Engineer: The target is a gamma-glutamylcyclotransferase family protein from Sulfurovum sp. enrichment culture clone C5.

Target sequence: MQQIFVYGTLKRGFCNESYLKNTTFIDRAITVDKYPMILKYQAFPHLINVKGKGHHIKGEVYDIDDEVLLSLDLLEGYPEHYDRNYIDVKLANGVIKKVMVYFCNDCRDYKKYEMISEFKNWLDED

Starting minibinder: MLTEEELEKIISELMTKVKKELRKRGSELWQKFYEIIREYYFGGDEEKMIKVAKEFLEFFKENN

This is the structural model for those sequences.
């Protein structure tokens, strides 16, 4: 079991939430450090491993097993398109935890996009 | 040939329409659509992304 921070379509109420259906939701969280996050084609949020740029990123933390991790790796195209690393996040209850997160490997063009702090649910934005 | 910028605008417009339809129908259809379109996205095949998005929108017209 390990803890993962999700910031995109895996979040509760988003289209891929079912990948985390049988996992334990821990809490909402925000990254301790700033990171660039962009949104391609209004659908593909990408977090960039450039610490200190962008925003503190809002997301959610889940407790997952190896079977779930394998499913997420397939969804995210690990290791070709995304990589995994550990970051510090602050939970809503104030606890700081080191958690796993996916970073985009091939988003070197991130500077041409507006940087966002939160991927918002398209189900809510109409 | 369309430029990358022109393709991006077309894809973004189509994705907005797909998101509206998927909101009505729930996450399972989005998951299937996402699995298909992400392969083209990671492969850099914008023309196939456009084709799949258009076919997906036509599906909703036939299956109210």
């Amino acid at each position: 079991m390990q803890q993962i921070f999700v910031y995109g379509t895996l979040k509760r109420g988003f289209c891929n939430e079912s990948y985390l259906k049988n996992t334990t939701f821990i809490d909402r969280a925000i990254t301790v450090d700033k990171y660039p996050m962009i949104l391609k084609y209004q659908a593909f949020p990408h977090l960039i491993n450039v610490k200190g740029k962008g925003h503190h990123i809002k997301g959610e933390v889940y407790d997952i097993d190896d079977e779930v991790l394998l499913s997420l790796d397939l969804l995210e195209g690990y290791p070709e398109h995304y990589d995994r690393n550990y970051i510090d996040v602050k939970l809503a209850n104030g606890v700081i935890k080191k958690v796993m997160v996916y970073f985009c490997n091939d988003c070197r063009d991130y500077k041409k996009y507006e940087m966002i702090s939160e991927f918002k649910n398209w189900l809510d934005e109409d | 040939m369309l430029t990358e910028e022109e393709l991006e605008k077309i894809i973004s417009e189509l994705m907005t329409k797909v998101k509206k339809e998927l909101r009505k129908r729930g996450s399972e259809l989005w998951q299937k659509f996402y699995e298909i379109i992400r392969e083209y996205y990671f492969g850099g095949d914008e023309e196939k992304m456009i084709k799949v998005a258009k076919e997906f929108l036509e599906f909703f017209k036939e299956n109210n």

Analyst: Every structure and outcome here is computed, not measured.

Engineer: Binder Trp30 rests against target Cys15 and Trp122, and binder Tyr34 against target Phe44. Verdict on p.Trp30Tyr with p.Tyr34Ala?

Analyst: Predicted to be highly detrimental, with no reliable pose. Shrinking both aromatics probably removes needed packing, though their effects can't be separated.

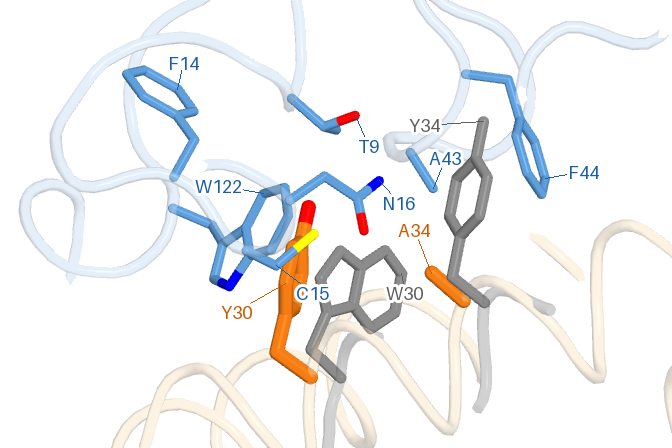
Substitutions p.Trp30Tyr and p.Tyr34Ala near target Cys15, Phe44 and Trp122, with old side chains gray, new ones orange and target residues blue. Only one of the repeated predictions is pictured each time, with dashes for its possible hydrogen bonds; the description keeps to bonds found in a majority of the models.

Engineer: Binder Phe42 touches target His81 and Tyr82. With p.Phe42Met, is binding tighter, looser or the same?

Analyst: Much tighter, by prediction, so this becomes the parent. Met42 has no stable target contact, but binder Met15 now meets target Ala43, and binder Tyr34 hydrogen-bonds to that alanine's backbone. Losing the rigid ring may let the helices settle better.

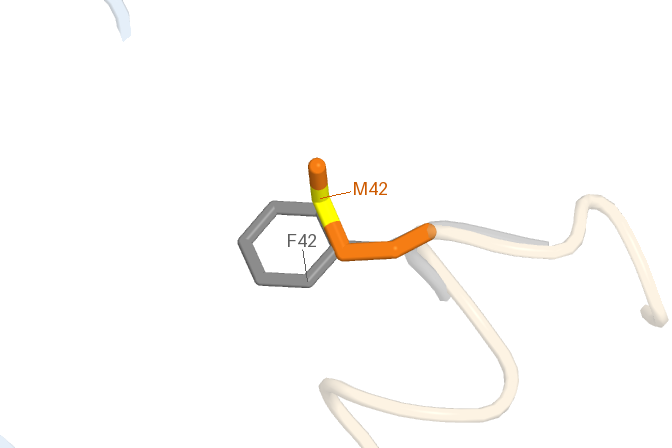
Substitution p.Phe42Met, with no target residue close enough to draw.

Engineer: Binder Glu35 and Leu57 make no lasting target contact. Would you expect p.Glu35Asn with p.Leu57Lys to help?

Analyst: No, they should badly hinder engagement, and no dependable pose emerges. Contacts don't explain it; perhaps lysine disrupts the binder's core, or asparagine weakens its helix.

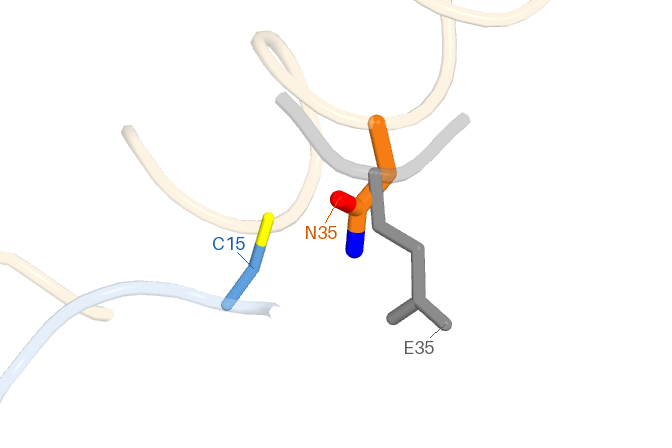
Substitution p.Glu35Asn near target Cys15.

Engineer: Binder Glu5 has no steady partner, and binder Thr16 grazes target Gln42. Say we introduce p.Glu5Asp and p.Thr16Ile. Gain, loss or no real change?

Analyst: A predicted gain, and both enter the parent. Asp5 forms a salt bridge with target Lys112, Ile16 packs against target Gln42, and binder Val18 reaches target Trp122. Charge pairing or added nonpolar contact could be responsible.

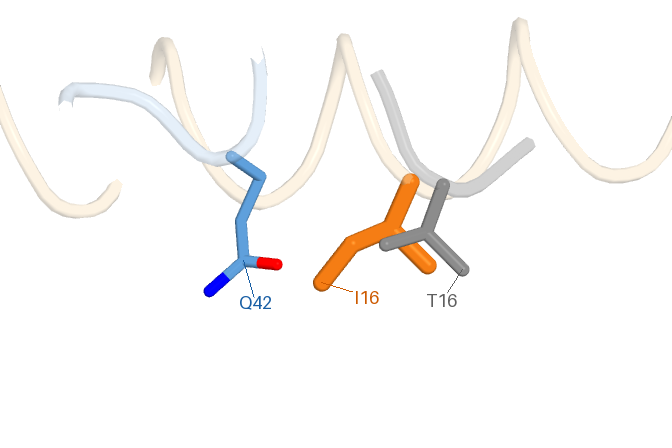
Substitution p.Thr16Ile beside target Gln42.

Engineer: In this parent, Trp30 lies against target Phe14, Asn121, Trp122 and Leu123. What's p.Trp30Glu likely to do to binding?

Analyst: Diminish it sharply, the predictions say. Glu30 keeps only target Trp122, and binder Val18 loses that same partner. A small, charged side chain seems a poor cover for this largely hydrophobic patch.

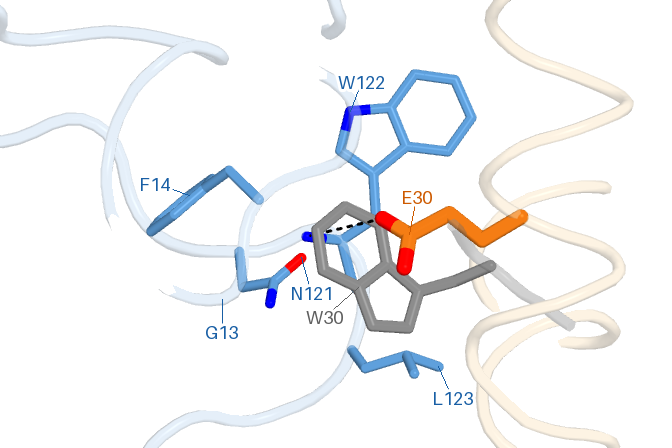
Substitution p.Trp30Glu among target Phe14, Asn121, Trp122 and Leu123.

Engineer: The parent keeps Trp30 on that patch, while its Lys61 has no regular target contact. What's the binding verdict on p.Trp30Glu with p.Lys61Glu?

Analyst: Unfavorable: far weaker predicted binding. Glu30 touches only target Leu123, and Glu61 finds no partner. Losing tryptophan is probably explanation enough.

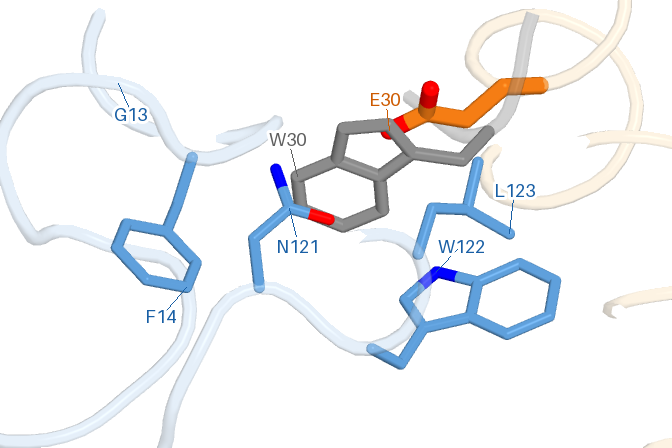
Substitution p.Trp30Glu beside target Phe14, Trp122 and Leu123.

Engineer: Binder Tyr41 packs against target Tyr41, Phe44 and His46, also hydrogen-bonding to the histidine. Verdict on p.Tyr41Ala plus p.Trp30Glu at the Trp122 patch?

Analyst: Strongly detrimental in the model. The binder shifts, leaving Glu30 on target Cys15 and Ala41 on target Phe44 alone. Since p.Trp30Glu already hurts, this step can't tell us the tyrosine's worth.

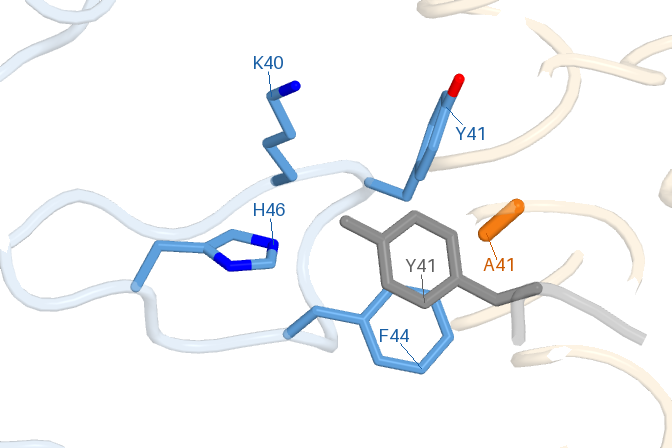
Substitution p.Tyr41Ala near target Lys40, Tyr41, Phe44 and His46.

Engineer: Then take p.Tyr41Ala alone, facing that same aromatic cluster. Tighter, looser or the same?

Analyst: Predicted to be far looser, without a credible pose. The tyrosine looks like an anchor in its own right: a methyl group replaces neither its ring packing nor its hydrogen bond.

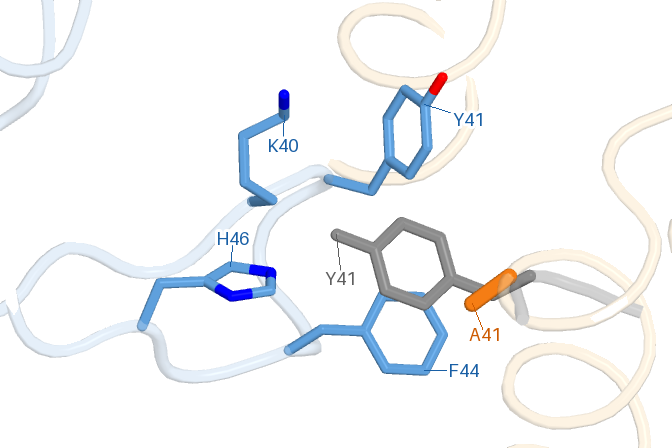
Substitution p.Tyr41Ala facing target Tyr41, Phe44 and His46.

Engineer: Binder Lys19 hydrogen-bonds to target Gln42's backbone and leans on target Trp122. Binder Tyr34 sits among target Thr9, Cys15, Ala43, Phe44, Phe119 and Trp122, bonding to Ala43's backbone. Should p.Lys19Glu with p.Tyr34Trp help?

Analyst: No, they should greatly hinder engagement. The pose moves, Glu19 only brushes target Trp122, and Trp34 leaves target Ala43, Phe119 and Trp122 for Asn16 and Leu75. Both backbone bonds disappear. Glutamate can't donate one, and tryptophan may not fit the pocket; either could matter.

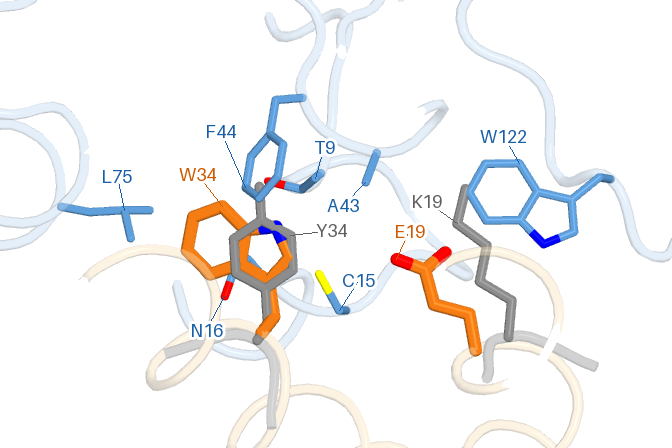
Substitutions p.Tyr34Trp and p.Lys19Glu near target Cys15, Asn16, Phe44, Leu75 and Trp122.

Engineer: Binder Glu39 holds no steady contact with the target. Gain, loss or no real change from p.Glu39Lys?

Analyst: A predicted loss. Lys39 has no partner either, yet binder Arg23 loses its hydrogen bond to target Asp124's backbone. The charge reversal may act indirectly, but the contacts don't show how.

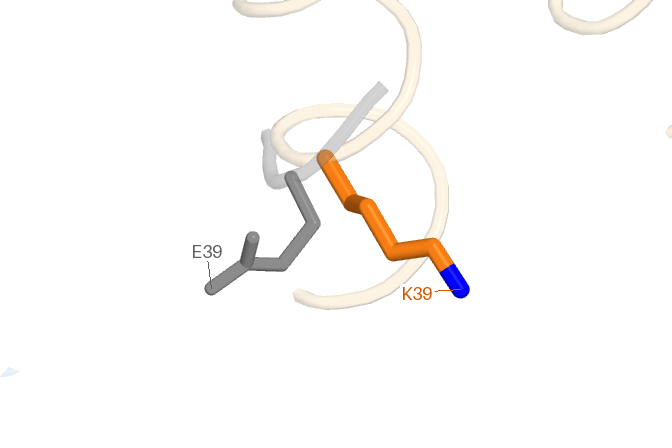
Substitution p.Glu39Lys, with no target residue within drawing range.

Engineer: Binder Leu22 touches target Trp122, and binder Tyr34 fills the pocket by target Ala43 and Phe44. What are p.Leu22Ile and p.Tyr34Leu likely to do?

Analyst: Greatly diminish predicted binding. Ile22 retains target Trp122, but Leu34 scarcely reaches target Ala43. I suspect the vacated pocket and missing hydroxyl, although neither substitution is tested alone.

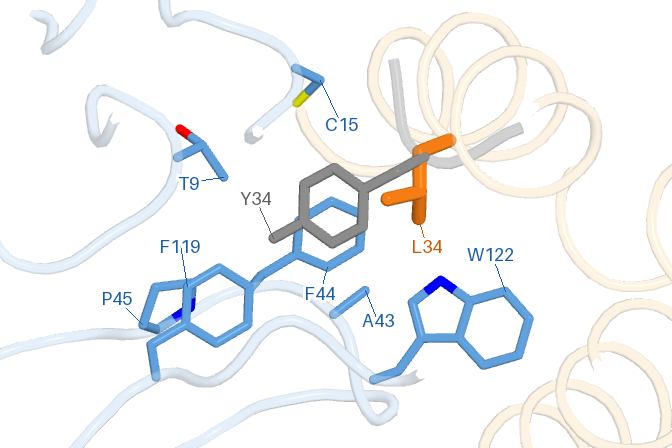
Substitution p.Tyr34Leu among target Thr9, Cys15, Ala43, Phe44, Phe119 and Trp122.

Engineer: Back to binder Lys19, between target Gln42 and Trp122. What's the binding verdict on p.Lys19Gln?

Analyst: Unfavorable: weaker predicted binding. Gln19 preserves both the backbone bond and the packing, though binder Val18 slips off target Trp122. Lysine's length or positive charge may offer something glutamine lacks.

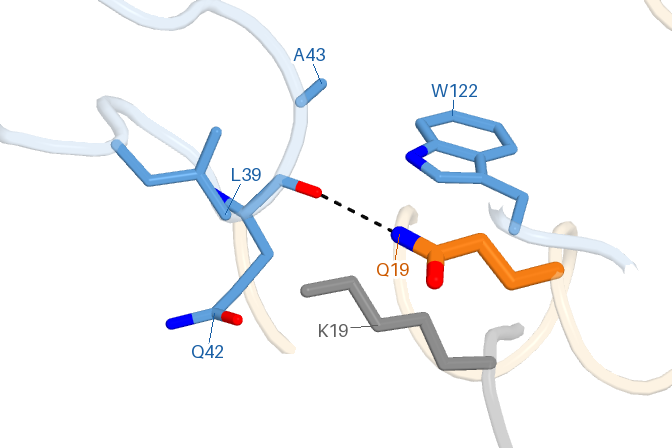
Substitution p.Lys19Gln near target Leu39, Gln42, Ala43 and Trp122.

Engineer: Binder Ser12 sits against target Tyr41. Verdict on p.Ser12Asp?

Analyst: Very detrimental, as modelled. Asp12 just skims target Tyr41 and Gln42, while binder Asp5 loses target Lys112 and binder Glu8 loses target Tyr113. A carboxylate against the ring may push this end of the first helix away.

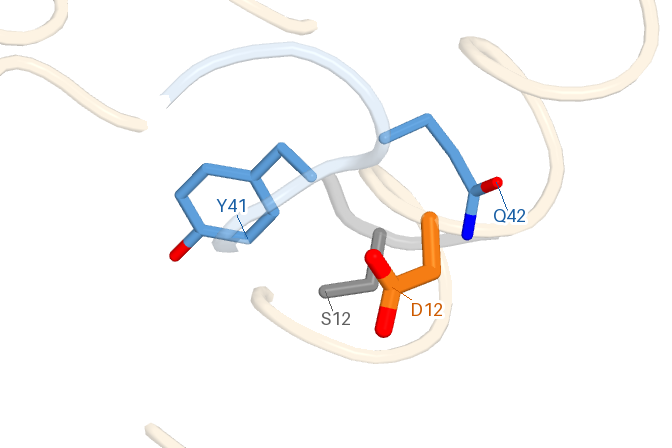
Substitution p.Ser12Asp beside target Tyr41 and Gln42.

Engineer: Binder Arg23 hydrogen-bonds to the backbone of target Trp122 and Asp124 and packs against target Leu123. Tighter, looser or the same with p.Arg23Leu?

Analyst: Much looser, by prediction. Leu23 touches target Trp122, but its side chain can't hydrogen-bond, and binder Lys19 also loses its bond to target Gln42. This loop's exposed backbone apparently needs a long donor.

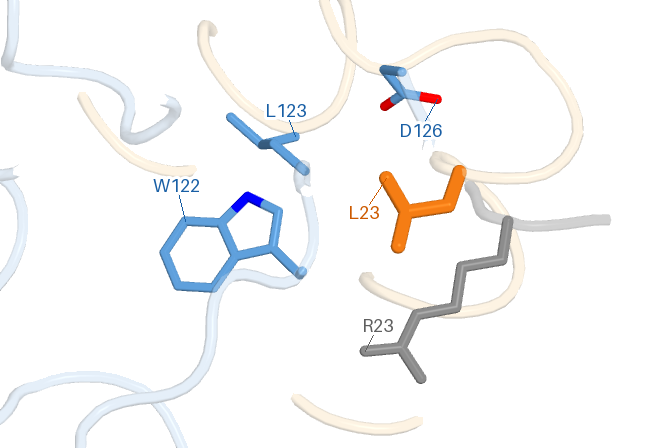
Substitution p.Arg23Leu near target Trp122, Leu123 and Asp126.

Engineer: Binder Ile11 rests on target Tyr41, and binder Lys19 spans target Gln42 and Trp122. Would you expect p.Ile11Thr with p.Lys19His to help?

Analyst: No, they should severely hinder engagement, and the pose becomes uncertain. Threonine offers less nonpolar surface and histidine less reach than the residues they replace, so either might be responsible.

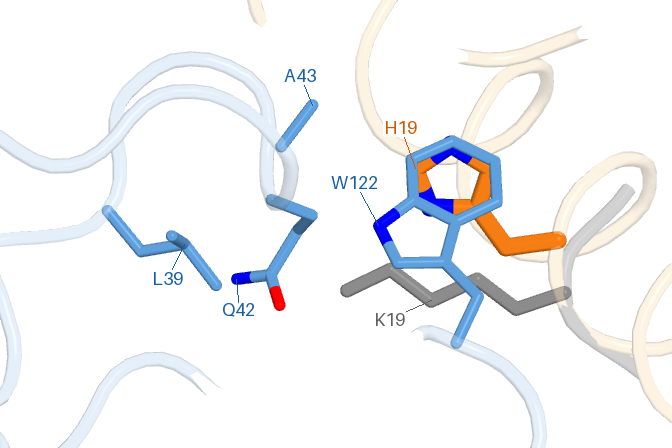
Substitution p.Lys19His near target Gln42, Ala43 and Trp122.

Engineer: Binder Trp30 still covers target Phe14, Asn121, Trp122 and Leu123. Gain, loss or no real change from p.Trp30Asp?

Analyst: A large predicted loss. Asp30 merely grazes target Cys15, and binder Gln31 loses its bond to target Gly13's backbone. Like glutamate, aspartate seems too small and polar here.

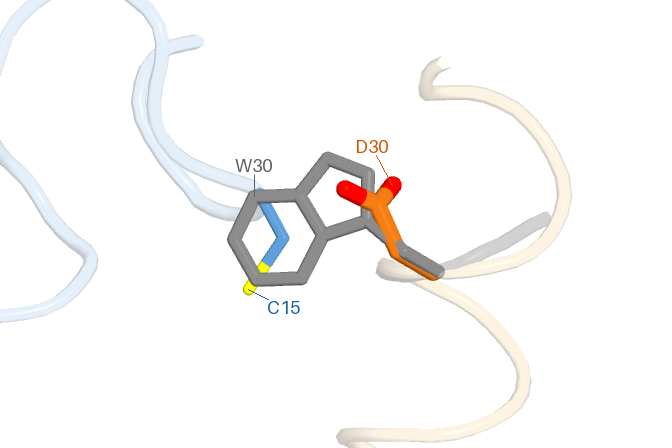
Substitution p.Trp30Asp near target Cys15.

Engineer: Which design comes out best?

Analyst: The parent carrying p.Phe42Met, p.Glu5Asp and p.Thr16Ile. Its modelled interface is confident, and its predicted binding far exceeds the starting design's.

Final sequence: MLTEDELEKIISELMIKVKKELRKRGSELWQKFYEIIREYYMGGDEEKMIKVAKEFLEFFKENN

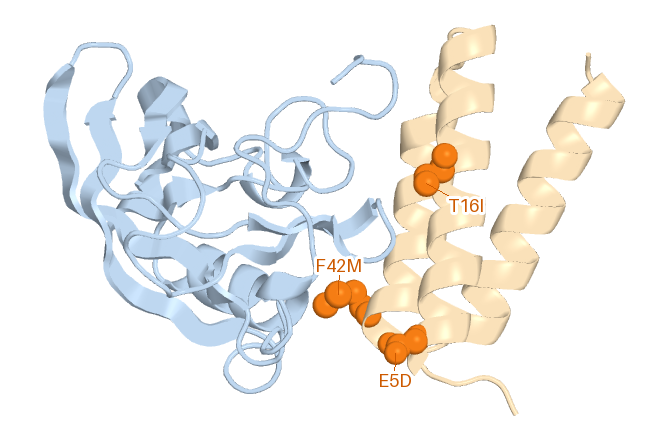
The final complex, with target pale blue, binder pale orange and side chains that differ from the start as orange spheres.

Engineer: So what does this target want from a binder?

Analyst: The predictions favor aromatic anchors: binder Trp30 on target Phe14, Trp122 and Leu123, and binder Tyr41 against target Tyr41, Phe44 and His46. Binder Tyr34, in the pocket by target Ala43, looks like another, though it is only ever changed alongside other residues.

They also favor long, positive donors, binder Lys19 and Arg23, reaching the target's backbone, and a small, neutral residue at binder position 12. Binder Met42 is preferred to phenylalanine, and binder Asp5 and Ile16 help as a pair, meeting target Lys112 and Gln42.

They argue against trimming the aromatics, placing acids at binder positions 12 or 30, and assuming that residues without target contacts, such as binder Glu39, are free to change.